The target was a nonstructural protein from unclassified Microviridae.

Target sequence: MRVQLFSVFDTKSRIYLAPFVARSQVDATRQIASSFRDPQMKDTPVGQNPEDFELFLVGSFDDESGDMSVCKPTFVANLGNLRDDSRGSTVSS

Starting antibody Fv, numbered sequentially along each chain: VH: EVQLVESGGGLVKPGGSLKLSCAASGFSFSDNLMSWVRQSPEKRLEWVATIFENGVLTYYPDSVKGRFTISRDNAKNTLYLQMSSLRSDDTAIYYCTRTEGRLNAMDYWGQGTILTVSS VL: DIVVTQSPKFMSTSAGDRVSITCKARQDIYTYINWYQQKPGQSPKLLIYRNSKRYTGVPDRFTGSGSGTDFTLTISSVQSEDVADYFCQQMLVDYTTFGAGTKLELK

Backbone model:
């Protein structure tokens, strides 16, 4: 199966964080949305200012062949739009 | 100026095959995602294929998967769509589109080429 | 799989009016909406990307808004040149789908 590689871009520092794998963008965004429920997240830059962070697709990996491929960063989501409270009532970035 | 020029459309019988081309100019073709989007006679837009910059990632909806193949030749700045097992409901205007990854939106569209699938 | 529902299908209005077109996306995924304008006899043109960002050259009377599942394209003062079909697009990296379209006419 070919899994996708994602990275979070910090728009303030202009740095991409270490990439992580997910089977799809749906899984990647659910993992990130779920992380906002962690109490420790509220003390991090992501937890405090999620609108400053953007999720990108940056490549893929085939887990049968070991083939890794990169792509130009392709926008997926602003993390401010992945917080649970943004779905119903909060202003998106 | 960015230009996308599709060609290769025509009349084809059901079950037939046809290959579309899209000549690109005015931008760095190899730095951009490319897609095909079709518009039915009823004006409905349907995405039919996307290919990433180096050709490794390709994606299709179920309606065309297994029948259509997107490809690109970055040395010739040309996008292709190979179509087989054509059906009457493949009749449409086929547009070549460009997506710059940070936008992730189709910001340039060609004029389209017409495919008619009829007995 | 993914369906985006656009309404209304047809809208007849007067020049200078404010109009809104809505697009409803799937509840269980996070995504964003792009908006396109297609004038008669022309190819679609990008208006709004990533929910609310105006593409280059798009007049500021076009505004995109919304998040989650409910998205809106608003034209604050309709001009005669705005007679067109409008389409929303739900965008994923590996899949995309368009709304059924909205035809805007002037009375």
């Amino acid at each position: 199966m070919r899994v996708q590689l994602f990275s979070v871009f910090d728009t303030k520092s202009r740095i991409y964080l270490a990439p992580f794998v997910a089977r799809s963008q749906v899984d990647a965004t659910r993992q990130i949305a779920s992380s906002f429920r962690d109490p420790q997240m509220k003390d991090t830059p992501v937890g405090q200012n999620p609108e400053d962070f953007e999720l990108f697709l940056v490549g893929s990996f085939d887990d049968e062949s070991g083939d890794m491929s990169v792509c130009k960063p392709t926008f997926v989501a602003n993390l401010g739009n992945l917080r649970d409270d943004s779905r119903g009532s909060t202003v998106s970035s | 100026e960015v230009q996308l020029v599709e060609s290769g459309g025509g009349l084809v019988k059901p079950g037939g095959s046809l290959k579309l081309s899209c000549a690109a100019s005015g931008f760095s073709f190899s730095d951009n995602l490319m897609s095909w989007v079709r518009q039915s006679p009823e004006k409905r837009l349907e995405w039919v294929a996307t290919i990433f910059e180096n050709g490794v990632l390709t994606y299709y909806p179920d309606s065309v998967k297994g029948r259509f193949t997107i490809s690109r030749d970055n040395a010739k700045n040309t996008l292709y769509l190979q179509m087989s097992s054509l059906r009457s409901d493949d009749t449409a205007i086929y547009y070549c589109t460009r997506t710059e990854g940070r936008l992730n939106a189709m910001d340039y569209w060609g004029q389209g080429t017409i495919l008619t699938v009829s007995s | 799989d993914i369906v985006v529902t656009q309404s209304p299908k047809f809208m007849s209005t007067s020049a200078g009016d404010r109009v809104s077109i809505t697009c409803k996306a799937r509840q269980d995924i996070y995504t964003y909406i792009n908006w396109y304008q297609q004038k008669p006899g022309q190819s679609p043109k990008l208006l709004i990307y990533r929910n609310s960002k105006r593409y280059t050259g798009v007049p500021d009377r076009f505004t995109g808004s919304g998040s989650g599942t409910d998205f809106t394209l608003t034209i604050s003062s309709v001009q005669s040149e705005d007679v067109a079909d409008y389409f929303c697009q739900q965008m994923l990296v590996d899949y995309t789908t368009f709304g059924a379209g909205t035809k805007l006419e002037l009375k």

All structures and outcomes here were predicted by computation, and none was measured in an experiment.

## Trial 1: light L92G

Light L92, in CDR-L3, lay against target Q25. Replacing it with glycine was predicted to be helpful, and the variant became the parent, the design on which further mutations were built. G92 only grazed Q25, but light V93 gained packing on target V76, and light D94 formed a hydrogen bond to the Q25 backbone. Removing the side chain probably let its neighbours settle closer.

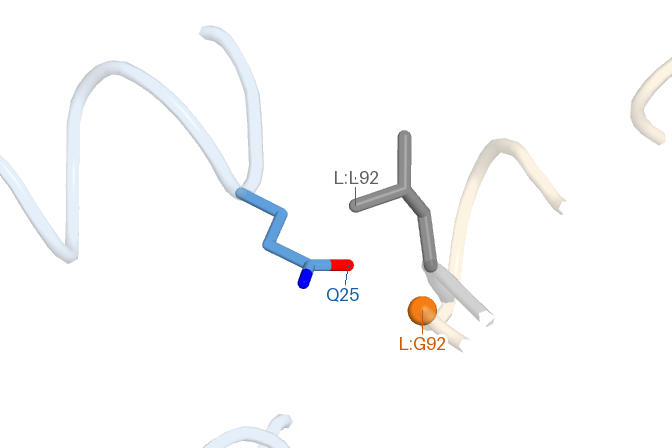
Light L92G beside target Q25, with the old side chain in gray, the new residue in orange and the target's residues in blue. Each close-up shows one of several predicted models, with close polar atoms joined by dashes; some don't hold up in repeat predictions, and the text doesn't count them.

## Trial 2: light Y30V

In CDR-L1, light Y30 rested on target T29, A33 and L82. The change to valine was predicted to be helpful and was carried forward. V30 made no lasting contact with the target, and the binder shifted. The bulky ring may have held the rest of the interface in a less favourable position.

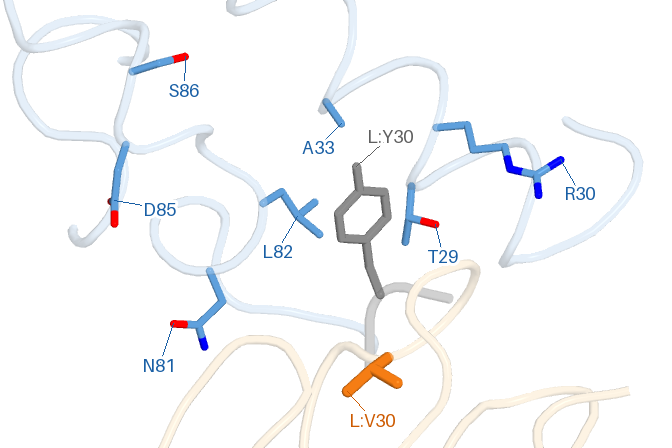
Light Y30V, with target residues including T29, A33 and L82.

## Trial 3: light Y32L

This mutation put leucine in place of light Y32, a CDR-L1 residue touching target F75 and V76. It was predicted to be helpful, so the parent now carried light L92G+Y30V+Y32L. Leucine kept the F75 contact and gave up V76. A smaller, uncharged side chain may have fitted more easily beside the phenyl ring.

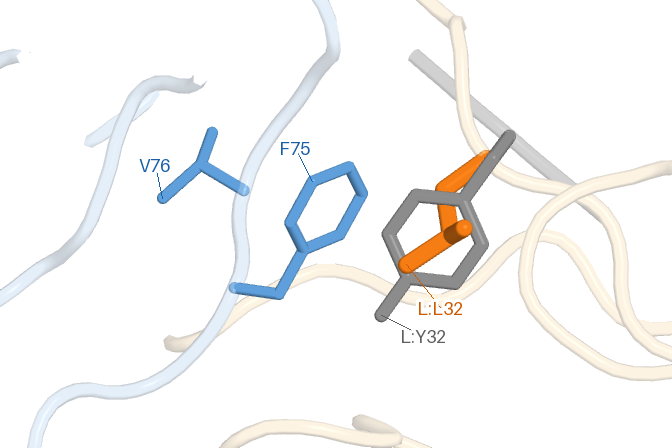
Light Y32L next to target F75 and V76.

## Trial 4: light R50Q

Light R50, in CDR-L2, formed a salt bridge with target E54 and leaned on target F75. Glutamine here was predicted to be very harmful, and the parent kept arginine. Q50 still touched F75, but the salt bridge was gone and the binder moved. A neutral amide apparently could not replace the positive charge facing E54.

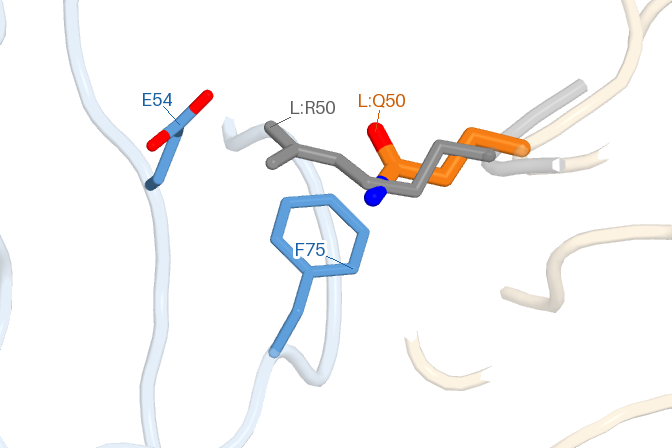
Light R50Q with target E54 and F75.

## Trial 5: light L32Q

The parent's light L32, in contact with target F75, was changed to glutamine. The mutation was predicted to be harmless but brought no advantage, so leucine stayed. Q32 still met F75, while light T31 gained hydrogen bonds to target Q25 and the target V76 backbone, and heavy N104 reached target T74. Position 32 seemed to accept a polar side chain that was uncharged and moderate in size.

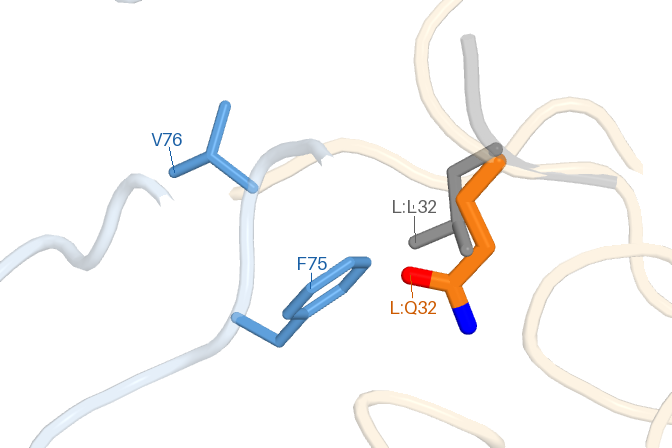
Light L32Q beside target F75 and V76.

## Trial 6: light R50H

Histidine replaced light R50, the partner of target E54 and F75. The predicted effect was strongly harmful, and the variant was dropped. H50 retained F75 but lost the salt bridge. Contacts also changed in CDR-H2, where heavy V56 left target R2 and S69. Histidine is shorter than arginine and mostly uncharged at neutral pH, which probably made it a poor partner for E54.

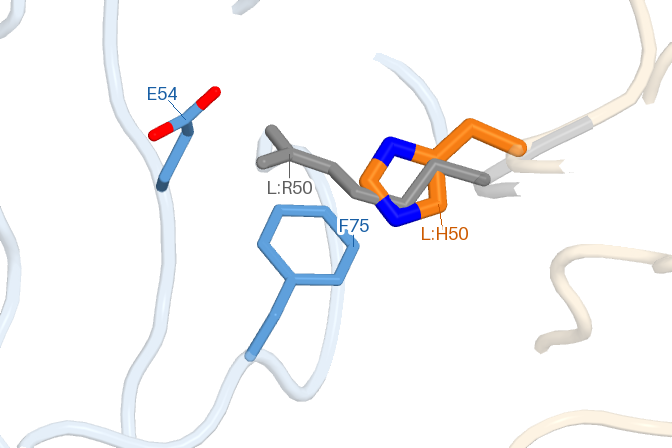
Light R50H near target E54 and F75.

## Trial 7: heavy G101I

Heavy G101, in CDR-H3, shared a backbone-to-backbone hydrogen bond with target F75. Isoleucine was predicted to be very harmful and was not kept. The variant could not be placed reliably on the target, so its contacts were unknown. Glycine allows backbones to approach closely, and a branched side chain may have blocked that approach or distorted the loop.

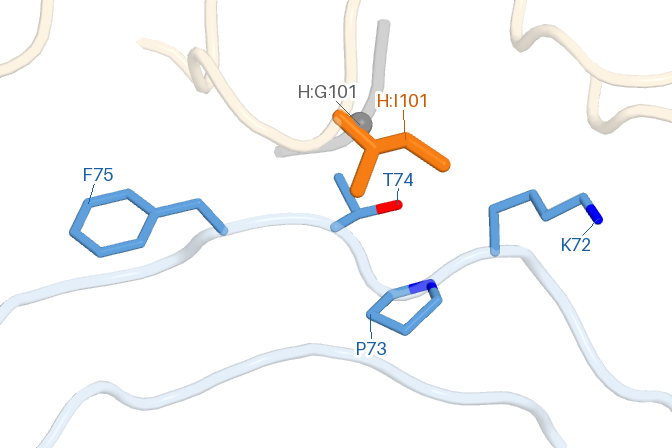
Heavy G101I laid onto the parent's pose, with target K72, P73, T74 and F75.

## Trial 8: light Q27M

Methionine was tried at light Q27, a CDR-L1 residue with no persistent target contact. This was predicted to be neutral, leaving the parent unchanged. M27 found no stable partner either, although light D28 gained a salt bridge with target R30. Position 27 probably lay too far toward the edge of the interface to matter much.

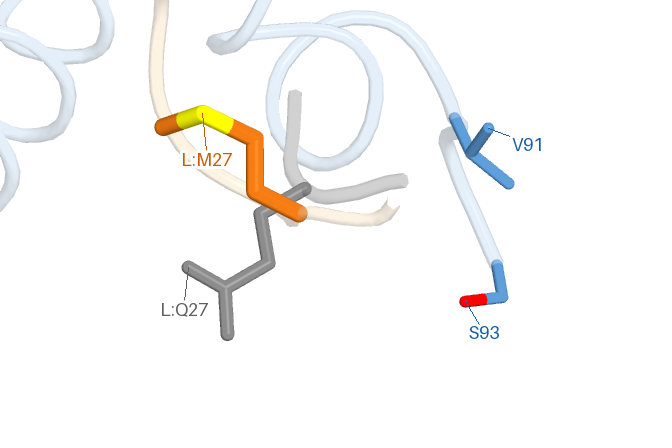
Light Q27M with target V91 and S93.

## Trial 9: light T31D

Light T31, in CDR-L1, only brushed target N81. Aspartate in its place was predicted to be severely harmful, and threonine was retained. No dependable pose emerged, so contacts could not explain the result. One possibility was the cost of stripping water from a carboxylate near hydrophobic target residues such as V76 and L82.

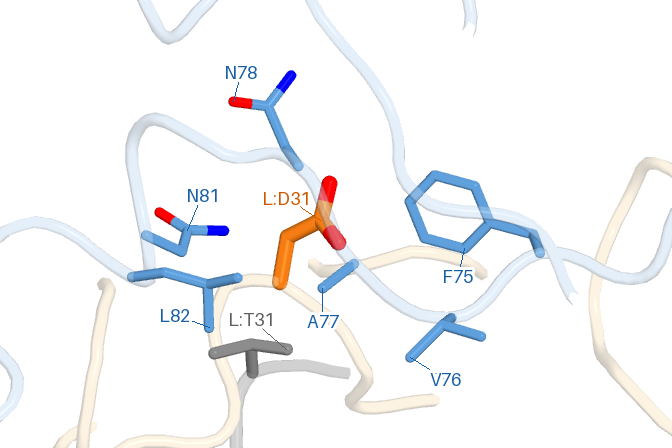
Light T31D laid onto the parent's pose, with target residues including V76, N81 and L82.

## Trial 10: light V93I

In CDR-L3, light V93 hydrogen-bonded through its backbone to target Q25 and nestled against target Q25, L57 and T74. Enlarging it to isoleucine was predicted to be harmless, without enough change to displace the parent. I93 kept those contacts and added target V76, but light D94 lost its hydrogen bonds to target Q4 and the Q25 backbone. The gain and the losses may have cancelled.

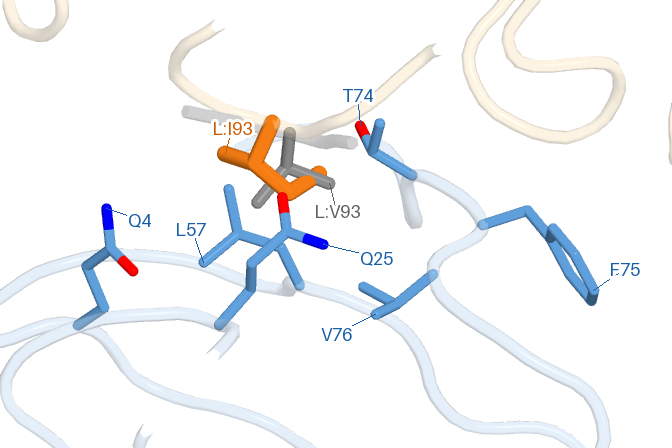
Light V93I among target Q4, Q25, L57, T74, F75 and V76.

## Trial 11: heavy R102Y

Heavy R102, in CDR-H3, made a hydrogen bond to target Y16. A switch to tyrosine was predicted to be neutral and was not adopted. Y102 lay against target F56 instead. Aromatic packing probably compensated for the lost bond, suggesting that positive charge was dispensable here.

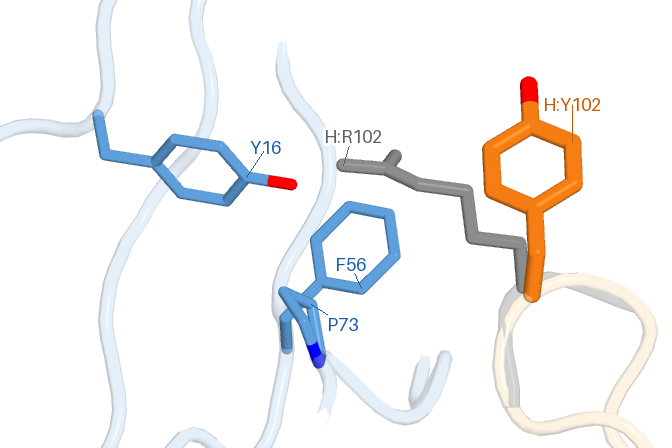
Heavy R102Y with target Y16, F56 and P73.

## Trial 12: light T31I

Light T31, with its glancing contact on target N81, was mutated to isoleucine. Predicted to be harmless but no improvement, the mutation was left out. I31 packed against target T29, V76, A77 and L82. This largely nonpolar patch seemed to accommodate a hydrocarbon far better than aspartate, though the contacts did not explain why the added packing brought no benefit.

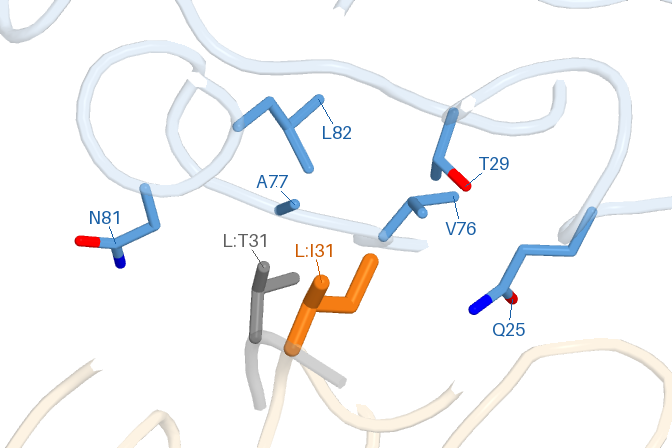
Light T31I with target residues including T29, V76, A77 and L82.

## Trial 13: light L32R

Arginine took the place of light L32 against target F75. It was predicted to be very harmful, and the parent stood. R32 still touched F75, so the contacts alone gave no explanation. Since glutamine had been tolerated, length or positive charge was a likelier cause than polarity, perhaps because light R50 already sat on the same ring.

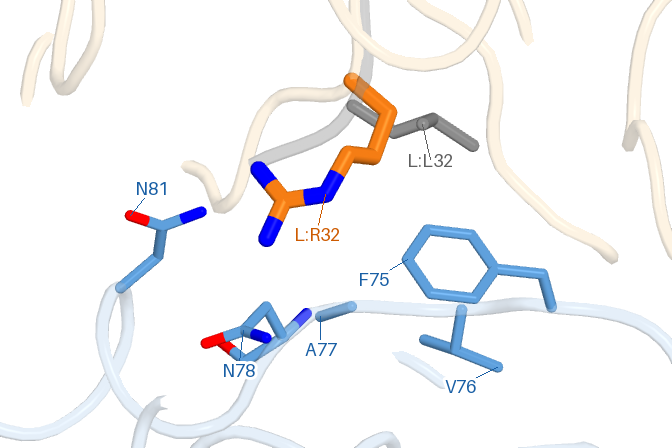
Light L32R beside target F75, V76, A77, N78 and N81.

## Trial 14: light R50F

Light R50, which paired with target E54 and lay on target F75, was changed to phenylalanine. This mutation was predicted to be highly harmful and was discarded. The variant's position on the target was uncertain. Phenylalanine cannot form a salt bridge, so the result, like those for glutamine and histidine, pointed to a need for the charge pair.

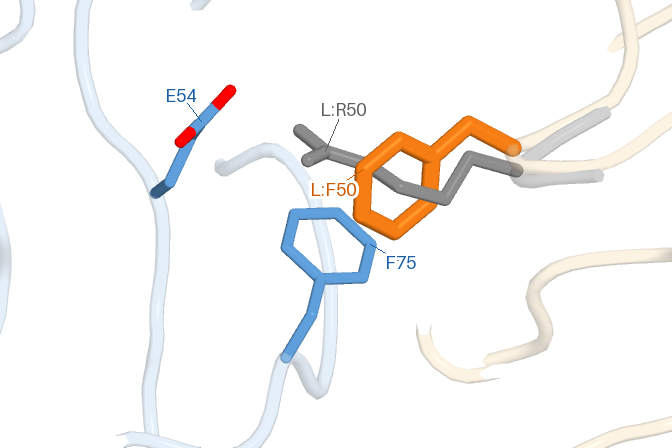
Light R50F laid onto the parent's pose, with target E54 and F75.

## Trial 15: heavy N104D

Heavy N104, in CDR-H3, packed against target F75 and hydrogen-bonded to its backbone. Aspartate was predicted to be very harmful, so asparagine remained. The binder adopted a different pose, in which D104 formed a salt bridge with target R23 and both touched and hydrogen-bonded to target S24. Asparagine's side chain can donate a hydrogen bond, whereas a carboxylate cannot. That loss, or the added charge, probably disfavoured the original arrangement.

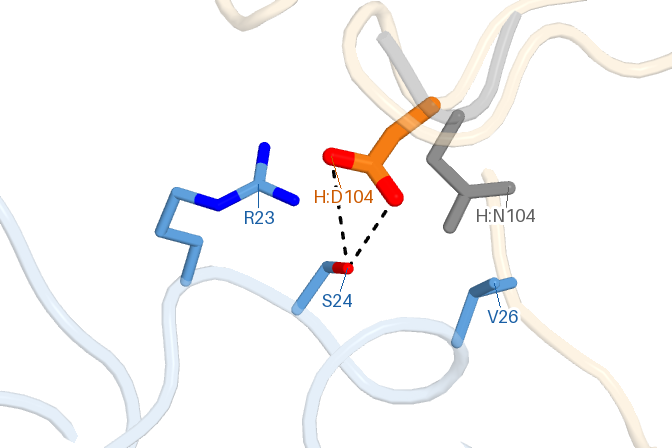
Heavy N104D with the parent laid onto the new pose, beside target R23, S24 and V26.

## The final design and what the target wanted

The best design carried light L92G+Y30V+Y32L. It was predicted to be far better than the start, with a confidently modelled interface.

Final sequence: VH: EVQLVESGGGLVKPGGSLKLSCAASGFSFSDNLMSWVRQSPEKRLEWVATIFENGVLTYYPDSVKGRFTISRDNAKNTLYLQMSSLRSDDTAIYYCTRTEGRLNAMDYWGQGTILTVSS VL: DIVVTQSPKFMSTSAGDRVSITCKARQDIVTLINWYQQKPGQSPKLLIYRNSKRYTGVPDRFTGSGSGTDFTLTISSVQSEDVADYFCQQMGVDYTTFGAGTKLELK

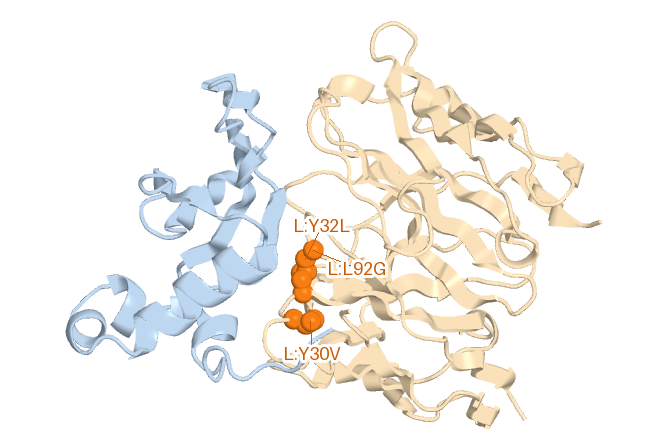
The whole final complex, with the target in pale blue, the binder in pale orange and the side chains that differ from the start as orange spheres.

The predictions favoured an interface built around target F75. Glycine at heavy 101 and asparagine at heavy 104 held its backbone, while an uncharged, medium-sized residue at light 32, leucine or glutamine, lay against it. Arginine at light 50 touched F75 and paired with target E54, and none of the replacements tried could stand in for it.

Nearby, the predictions favoured valine or isoleucine at light 93 against target Q25, L57 and T74, and smaller residues at light 92 and 30, namely glycine and valine. Heavy D31 paired with target K72, and heavy F52 rested on target L57, C71 and T74, but neither was varied. Light 27 and heavy 102 each tolerated the one substitution tried.

The changes predicted to be worth avoiding were loss of the light R50 salt bridge, branched bulk at heavy 101, aspartate at light 31 or heavy 104, and arginine at light 32. Extra contacts alone did not ensure a better design, and every mutation predicted to help made a side chain smaller.